The target is the calponin-homology (CH) domain of cortexillin-1 from Dictyostelium discoideum.

Target sequence: IVQEKAFTAWVNSVLDKRGEKISDVGKDLSDGVKLIFFLELISSKKFNKKYDFEPKARINMIQNVALALKFLDEELKIKVQGIGSEDFVDNNKKMILGFLWTLYRKYR

Starting minibinder sequence: SRLDEIERRIREVIEEEENEEVRRFLRRLLFRFRLARRFGFRRFFFGVDDDDEDDAVDAAADFFLFRFLREVPSDDVIDRLFDAFRRIFLA

Computed backbone of the complex, before any changes:
């Protein structure tokens, strides 16, 4: 998917401000950690909830992503309906791209 | 109006799109967008203020994008759909 490269470049341009980098948006947001970093950076708001910095189990990854989506909804007032935590954890590239496109449209 | 502009762009992109599967998805978008304009966006999308055209456009874009992404099987169709959505909603 050509869009994977474009959105990977965009996410990296944001994450660079924090010294972070990903290789592929389809795989590297699945544990929620870089997703949280990304949301903090595009919004300029601090993520204040506890999350697992190095999740090993699926449930901990789901919890991280759920917290990120909750932050997006409650703090940033952006409800992205139609995507769930499992889409990120299971590397559903199509849905992750849709999520990123939606954020790009809102923050452009 | 913003809604007139979005509808115009949808028609334009449909006319130019060579991939029949993408064209079919975009025709469904156009049909439902026009239906939502006629009967009110809040009837089709939760939490939409019918008097806020930007809110209505955002709701339509989000709804149709995720619906189509779950339906579309091939990478080429996905790439064409994103390009179409950029032209409609981000142009």
């Amino acid at each position: 998917i050509v869009q994977e490269k474009a959105f990977t470049a965009w996410v990296n341009s944001v994450l660079d401000k924090r010294g972070e980098k990903i290789s592929d948006v389809g795989k590297d947001l699945s544990d929620g950690v870089k997703l949280i970093f990304f949301l903090e950076l595009i919004s300029s708001k601090k993520f204040n909830k506890k999350y697992d910095f190095e999740p090993k189990a699926r449930i901990n990854m789901i919890q991280n992503v759920a917290l990120a989506l909750k932050f997006l909804d409650e703090e940033l007032k952006i409800k992205v309906q139609g995507i769930g935590s499992e889409d990120f954890v299971d590397n559903n590239k199509k849905m992750i791209l849709g999520f990123l496109w939606t954020l790009y449209r809102k923050y452009r | 109006s913003r809604l007139d502009e979005i509808e115009r762009r949808i028609r334009e992109v449909i006319e130019e799109e060579e991939n029949e599967e993408v064209r079919r998805f975009l025709r469904r978008l156009l049909f439902r967008f026009r239906l939502a304009r006629r009967f009110g966006f809040r009837r089709f999308f939760f939490g939409v203020d019918d008097d806020d055209e930007d809110d209505a456009v955002d709701a339509a874009a989000d709804f149709f994008l995720f619906r189509f992404l779950r339906e579309v099987p091939s990478d080429d169709v996905i790439d064409r759909l994103f390009d179409a959505f950029r032209r409609i909603f981000l142009a």

All structures and binding effects described here are computed predictions that would need experimental confirmation.

## Variant 1: Asp62Glu

With Asp62Glu, the binder is predicted to bind far more loosely than the starting design, which stays the baseline. Asp62, in binder helix 3, forms a salt bridge with target Arg105, whereas the variant cannot be placed reliably on the target. Glutamate keeps the charge but adds a methylene group, which suggests that side-chain length matters here.

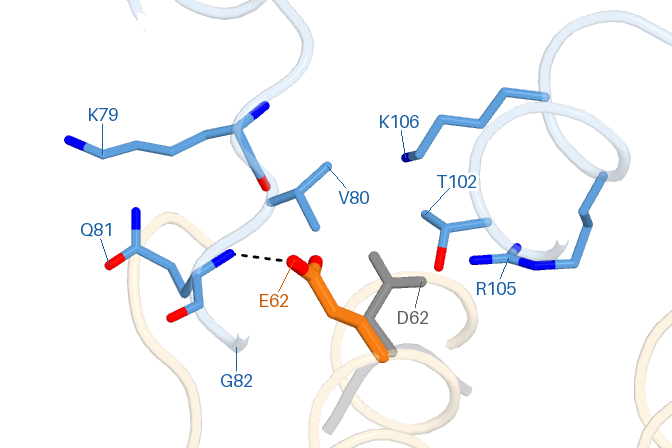
Asp62Glu near target Thr102, Arg105 and Lys106, with the old side chain gray, the new one orange and target residues blue. Only one of the repeated predictions is pictured each time, with dashes for its possible hydrogen bonds; the description keeps to bonds found in a majority of the models.

## Variant 2: Arg86Asn

Introduced into helix 4, Arg86Asn produces a predicted gain in binding and is carried forward. The arginine hydrogen-bonds to target Gln3, while the asparagine bonds to target Trp101 instead. Several binder residues already pack around that tryptophan, so a short, neutral amide may complement them better than a long, flexible cation.

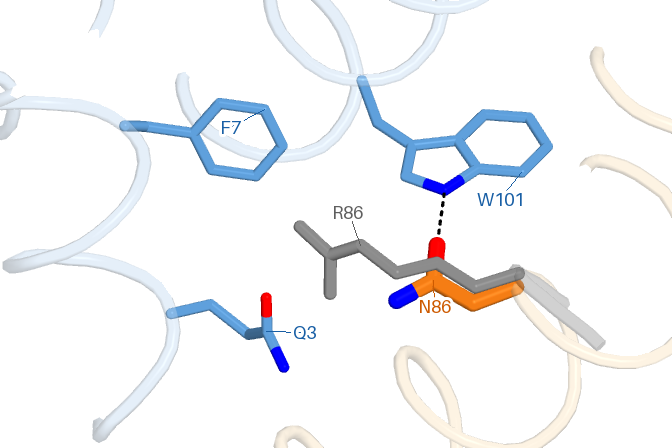
Arg86Asn with target Gln3, Phe7 and Trp101.

## Variant 3: Asp55Glu and Asp62Asn

The variant combining Asp55Glu and Asp62Asn in helix 3 is computed to bind far better, and both mutations join the baseline. Position 55 makes no lasting target contact with either side chain. In the Arg86Asn design, binder Asp62 hydrogen-bonds to target Thr102 and pairs with target Lys106. Asn62 instead rests against target Val80 and hydrogen-bonds to the backbone of target Gln81.

Asparagine is about the size of aspartate, but it can donate hydrogen bonds and is easier to bury. That makes it the likelier contributor, although neither mutation is tested alone.

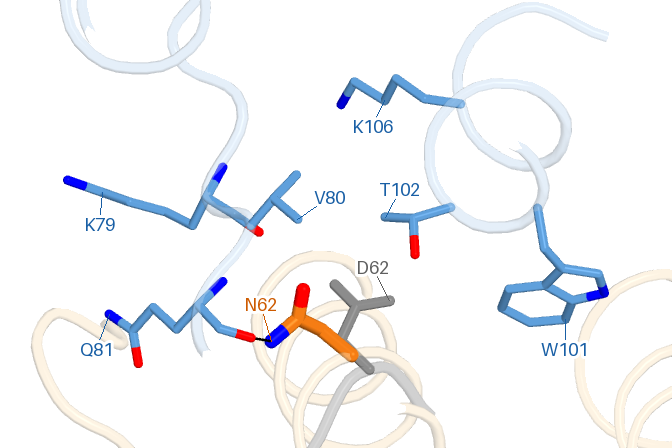
Asp62Asn with target Val80, Gln81, Thr102 and Lys106.

## Variant 4: Phe25Glu

The Phe25Glu variant is dropped, as its predicted binding is much worse. Neither side chain at this helix 2 position steadily touches the target. Contacts shift elsewhere: a few appear, and binder Ile78 loses target Ile1. These shifts do not readily explain the loss, but replacing an aromatic ring with a charge may disturb the binder's own packing.

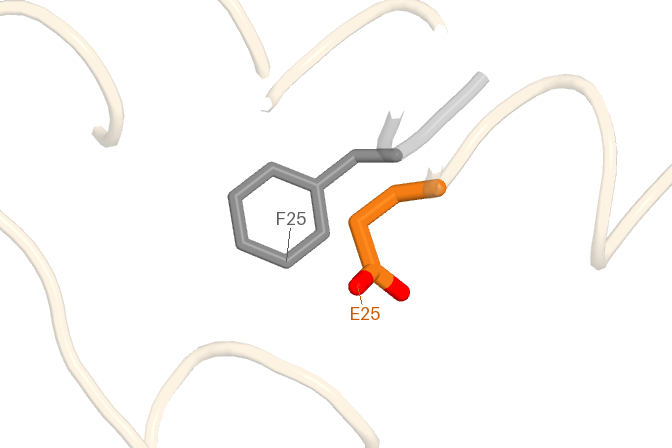
Phe25Glu, with no target residue near enough to draw.

## Variant 5: Phe66Val and Phe82His

With Phe66Val and Phe82His, predicted affinity falls sharply, and no dependable complex emerges. In the baseline, Phe66 of helix 3 covers target Val80, Gly82, Ile83, Met95, Gly98 and Phe99. Phe82 of helix 4 lies against target Gln3, Leu97, Gly98 and Trp101. Valine is shorter and histidine more polar, so either could compromise this largely nonpolar packing.

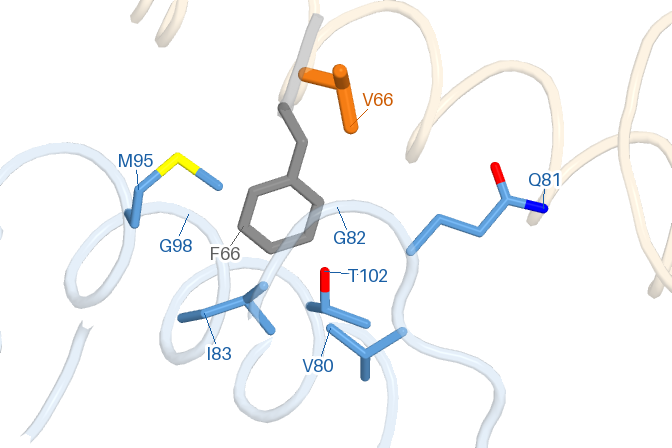
Phe66Val with target Val80, Ile83, Met95 and Gly98.

## Variant 6: Phe89Gln

Phe89Gln is expected to weaken the complex greatly. Near the end of helix 4, Phe89 lies against target Trp101 and Arg105, and its backbone hydrogen-bonds to that arginine. Glutamine sustains none of these contacts, and binder Ala61 also loses Trp101. New contacts from binder Asn62 and Phe66 apparently cannot make up for the ring's broad surface.

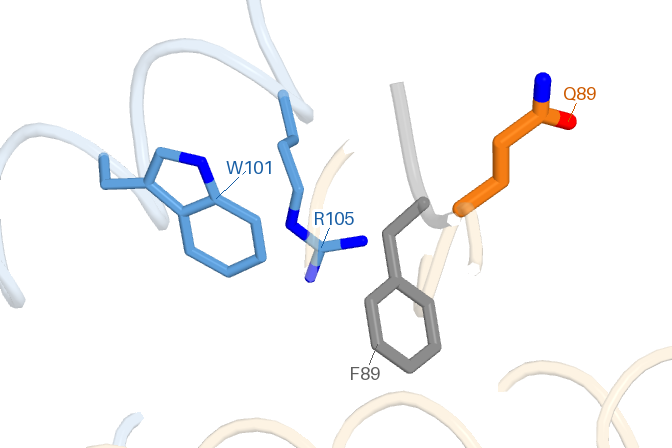
Phe89Gln with target Trp101 and Arg105.

## Variant 7: Phe66Leu

With Phe66Leu, the binder is predicted to hold the target more tightly, and this becomes the baseline. Leucine keeps contact with target Gly82, Ile83, Met95 and Gly98 while giving up Val80 and Phe99. Nearby, binder Asn62 gains packing with target Thr102 and binder Arg70 gains a backbone hydrogen bond to target Lys94, though binder Leu65 loses target Gly98. A somewhat smaller hydrophobic side chain may let helix 3 settle better, even while touching less of the target itself.

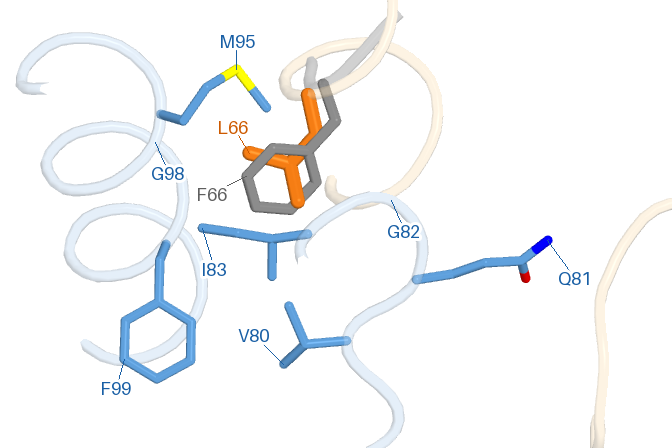
Phe66Leu with target Gly82, Ile83, Met95, Gly98 and Phe99.

## Variant 8: Phe46Pro and Phe63Tyr

Together, Phe46Pro and Phe63Tyr produce essentially no net change in predicted binding, and neither is kept. Phe46, in a binder loop, only grazes target Lys79 and Gln81, so proline has little contact to lose. In helix 3, Tyr63 leans on target Gln81 as the phenylalanine does. Binder Asp75 loses target Ile1 without evident cost.

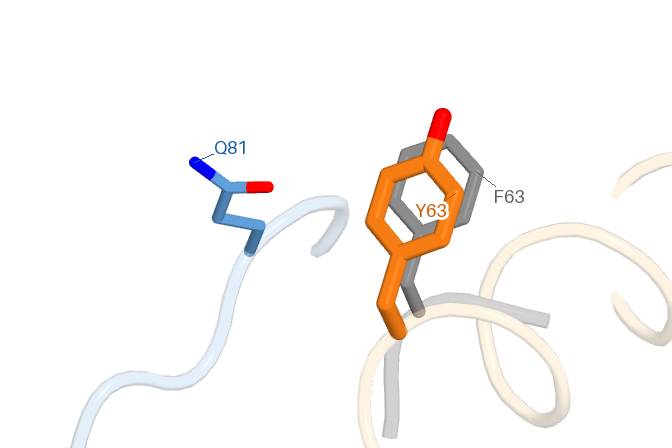
Phe63Tyr in the double mutant, beside target Gln81.

## Variant 9: Phe63Tyr

Phe63Tyr alone is computed to bind about as well as the baseline, which stays unchanged. Here the tyrosine only brushes target Gln81, and its added hydroxyl brings no apparent benefit. Comparison with the previous variant suggests that Phe46Pro is also roughly neutral.

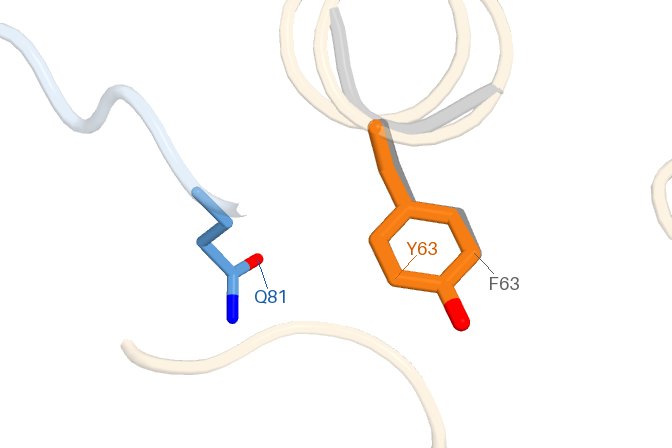
Phe63Tyr beside target Gln81.

## Variant 10: Ile6Val and Phe25Glu

The variant with Ile6Val in helix 1 and Phe25Glu in helix 2 is set aside, with far poorer predicted binding. Neither position has a steady target contact before or after, yet binder Arg70, Ile78 and Phe89 all lose interactions. Phe25Glu already causes a large loss alone, so it could account for this result, leaving the effect of Ile6Val unknown.

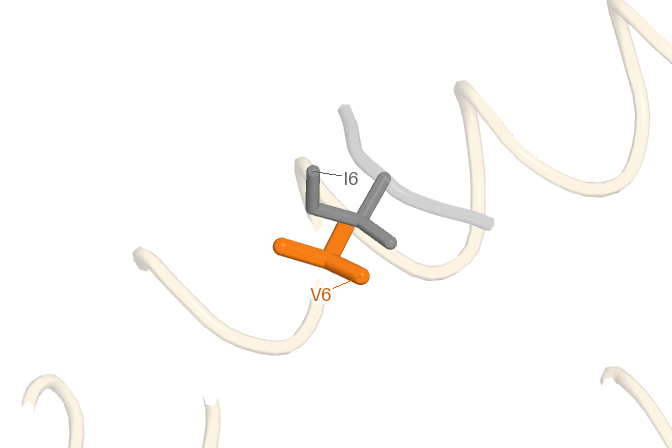
Ile6Val, with no target residue within drawing range.

## Variant 11: Arg70Glu and Asp75Leu

With Arg70Glu and Asp75Leu, predicted affinity is greatly diminished, and the binder's placement becomes uncertain. Arg70 of helix 3 forms a salt bridge with target Asp87, hydrogen-bonds to target Gly82 and Lys94, and lies along target Met95. Asp75 of helix 4 touches only target Ile1. Reversing the charge opposite Asp87 is the more plausible cause, though the pair is never separated.

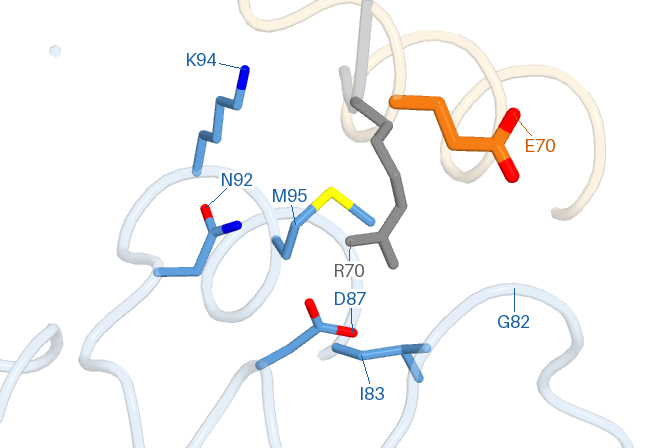
Arg70Glu overlaid on the baseline complex, near target Gly82, Asp87, Lys94 and Met95.

## Variant 12: Leu66Val and Leu90Tyr

Leu66Val with Leu90Tyr is expected to leave the complex much weaker. Val66 loses the leucine's hold on the patch around target Met95. At the end of helix 4, Leu90 contacts target Trp101, Tyr104, Arg105 and Arg108, whereas Tyr90 meets target Val2 instead, suggesting that the binder has shifted. Valine may be too short or tyrosine too bulky, or both.

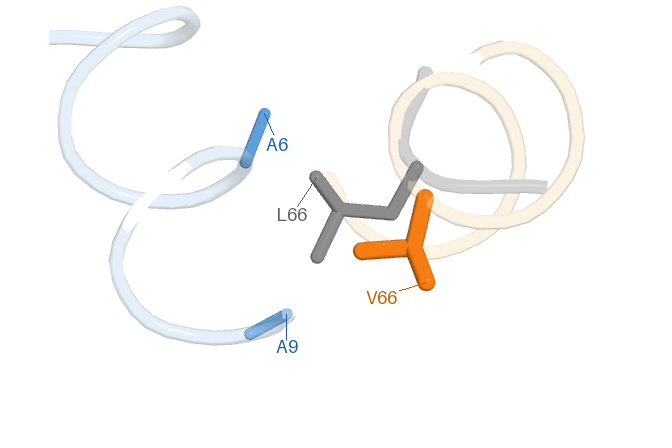
Leu66Val near target Ala6 and Ala9, with the baseline binder overlaid on the variant's placement.

## Variant 13: Glu20Pro

With Glu20Pro, the binder is predicted to bind much like the baseline, and the mutation is not adopted. Neither residue maintains contact with the target. Proline often disrupts helices, but it may be tolerated here because it sits near the start of helix 2.

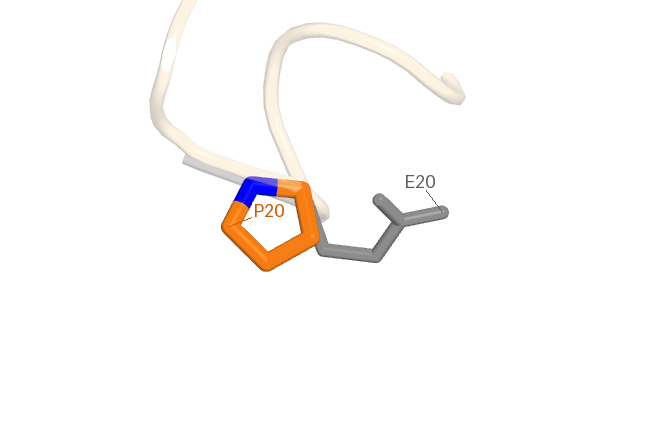
Glu20Pro, with no target residue close enough to show.

## Variant 14: Arg67Tyr

Introduced into helix 3, Arg67Tyr produces a large loss in predicted binding, with no trustworthy arrangement of the complex. Arg67 has no steady partner on the target, so direct contacts do not explain the result.

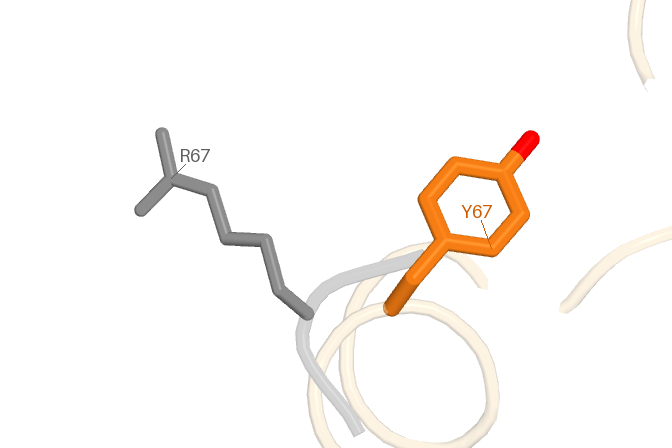
Arg67Tyr overlaid on the baseline complex, with no target residue in drawing range.

## Variant 15: Phe46Asn and Leu66Arg

The variant pairing Phe46Asn with Leu66Arg is computed to bind far worse, and its position on the target is unresolved. Loop residue Phe46 has only glancing contacts and appears to tolerate proline. Suspicion therefore falls on Leu66Arg, which would push a long, charged side chain against nonpolar target Ile83 and Met95, although it is not tested alone.

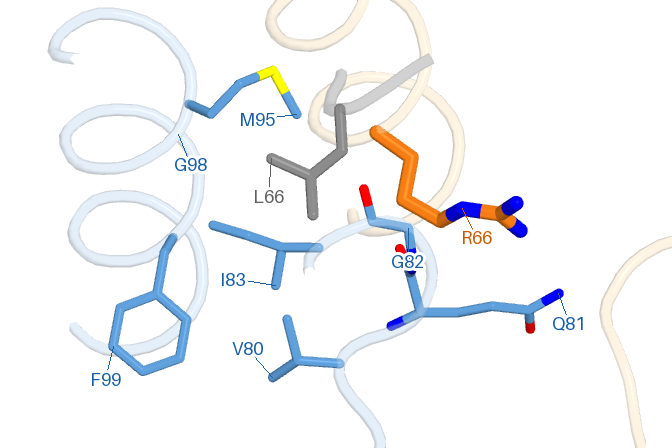
Leu66Arg overlaid on the baseline complex, near target Ile83, Met95 and Gly98.

## Variant 16: Phe45His and Asn62Glu

The Phe45His and Asn62Glu variant is discarded, with much weaker predicted binding and no reliable bound structure. Binder loop residue Phe45 merely skims target Gln81, while Asn62 bonds to the Gln81 backbone and fits against target Val80 and Thr102. As in the first variant, glutamate may be too long for this site, though histidine could share the blame.

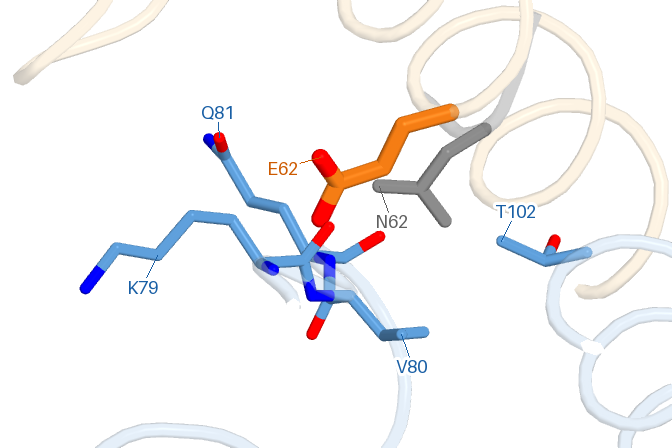
Asn62Glu overlaid on the baseline complex, near target Val80, Gln81 and Thr102.

## Variant 17: Val57Trp and Phe63Gln

With Val57Trp and Phe63Gln in helix 3, predicted affinity drops far below the baseline. Local contacts change little: position 57 still grazes target Arg105, and position 63 still meets target Gln81. However, Arg105 gains contacts with binder Asp58 and loses those with binder Phe89, while binder Arg70 loses its backbone bond to target Lys94. This rearrangement may underlie the loss, but it cannot be assigned to either mutation.

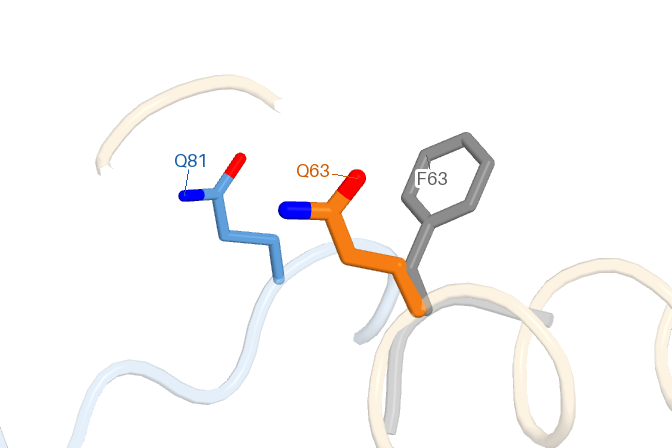
Phe63Gln beside target Gln81.

## The resulting design

The best design is variant 7, which carries Asp55Glu, Asp62Asn, Phe66Leu and Arg86Asn. Its interface is confidently modelled, and it is predicted to bind far better than the start.

Final sequence: SRLDEIERRIREVIEEEENEEVRRFLRRLLFRFRLARRFGFRRFFFGVDDDDEDEAVDAAANFFLLRFLREVPSDDVIDRLFDAFNRIFLA

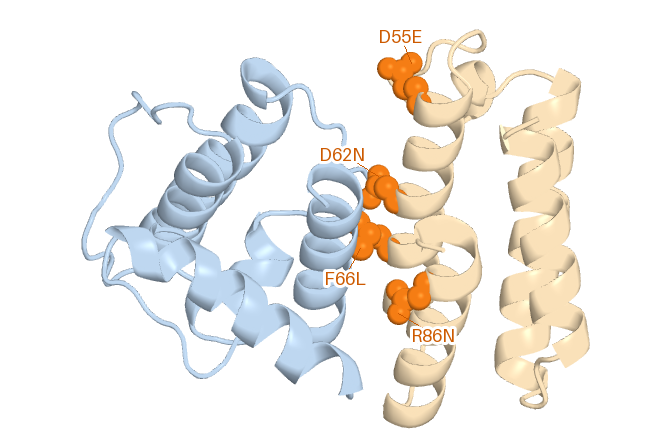
The final complex, with the target pale blue, the binder pale orange and the mutated side chains as orange spheres.

## What this target wants

The predictions favor hydrophobic packing from binder helices 3 and 4. Leucine suits position 66, against target Ile83 and Met95, better than phenylalanine does. Binder Leu65, Phe82, Phe85, Phe89 and Leu90 gather around target Trp101, with the evidence for a large nonpolar side chain clearest at position 89.

Around this core, they favor short, neutral amides: asparagine at 86 for target Trp101, and probably at 62 for the backbone of target Gln81. The modelled interface also retains complementary charges, with binder Arg70 facing target Asp87 and binder Asp58 facing target Arg105 and Lys106.

The predictions disfavor binder glutamate at 62 and glutamine at 89. On the less certain evidence of paired mutations, they also disfavor valine or arginine at 66, glutamate at 70, histidine at 82, tyrosine at 90, and Val57Trp with Phe63Gln. Finally, they favor keeping binder Phe25 and Arg67, since a residue without steady target contacts is not necessarily free to change.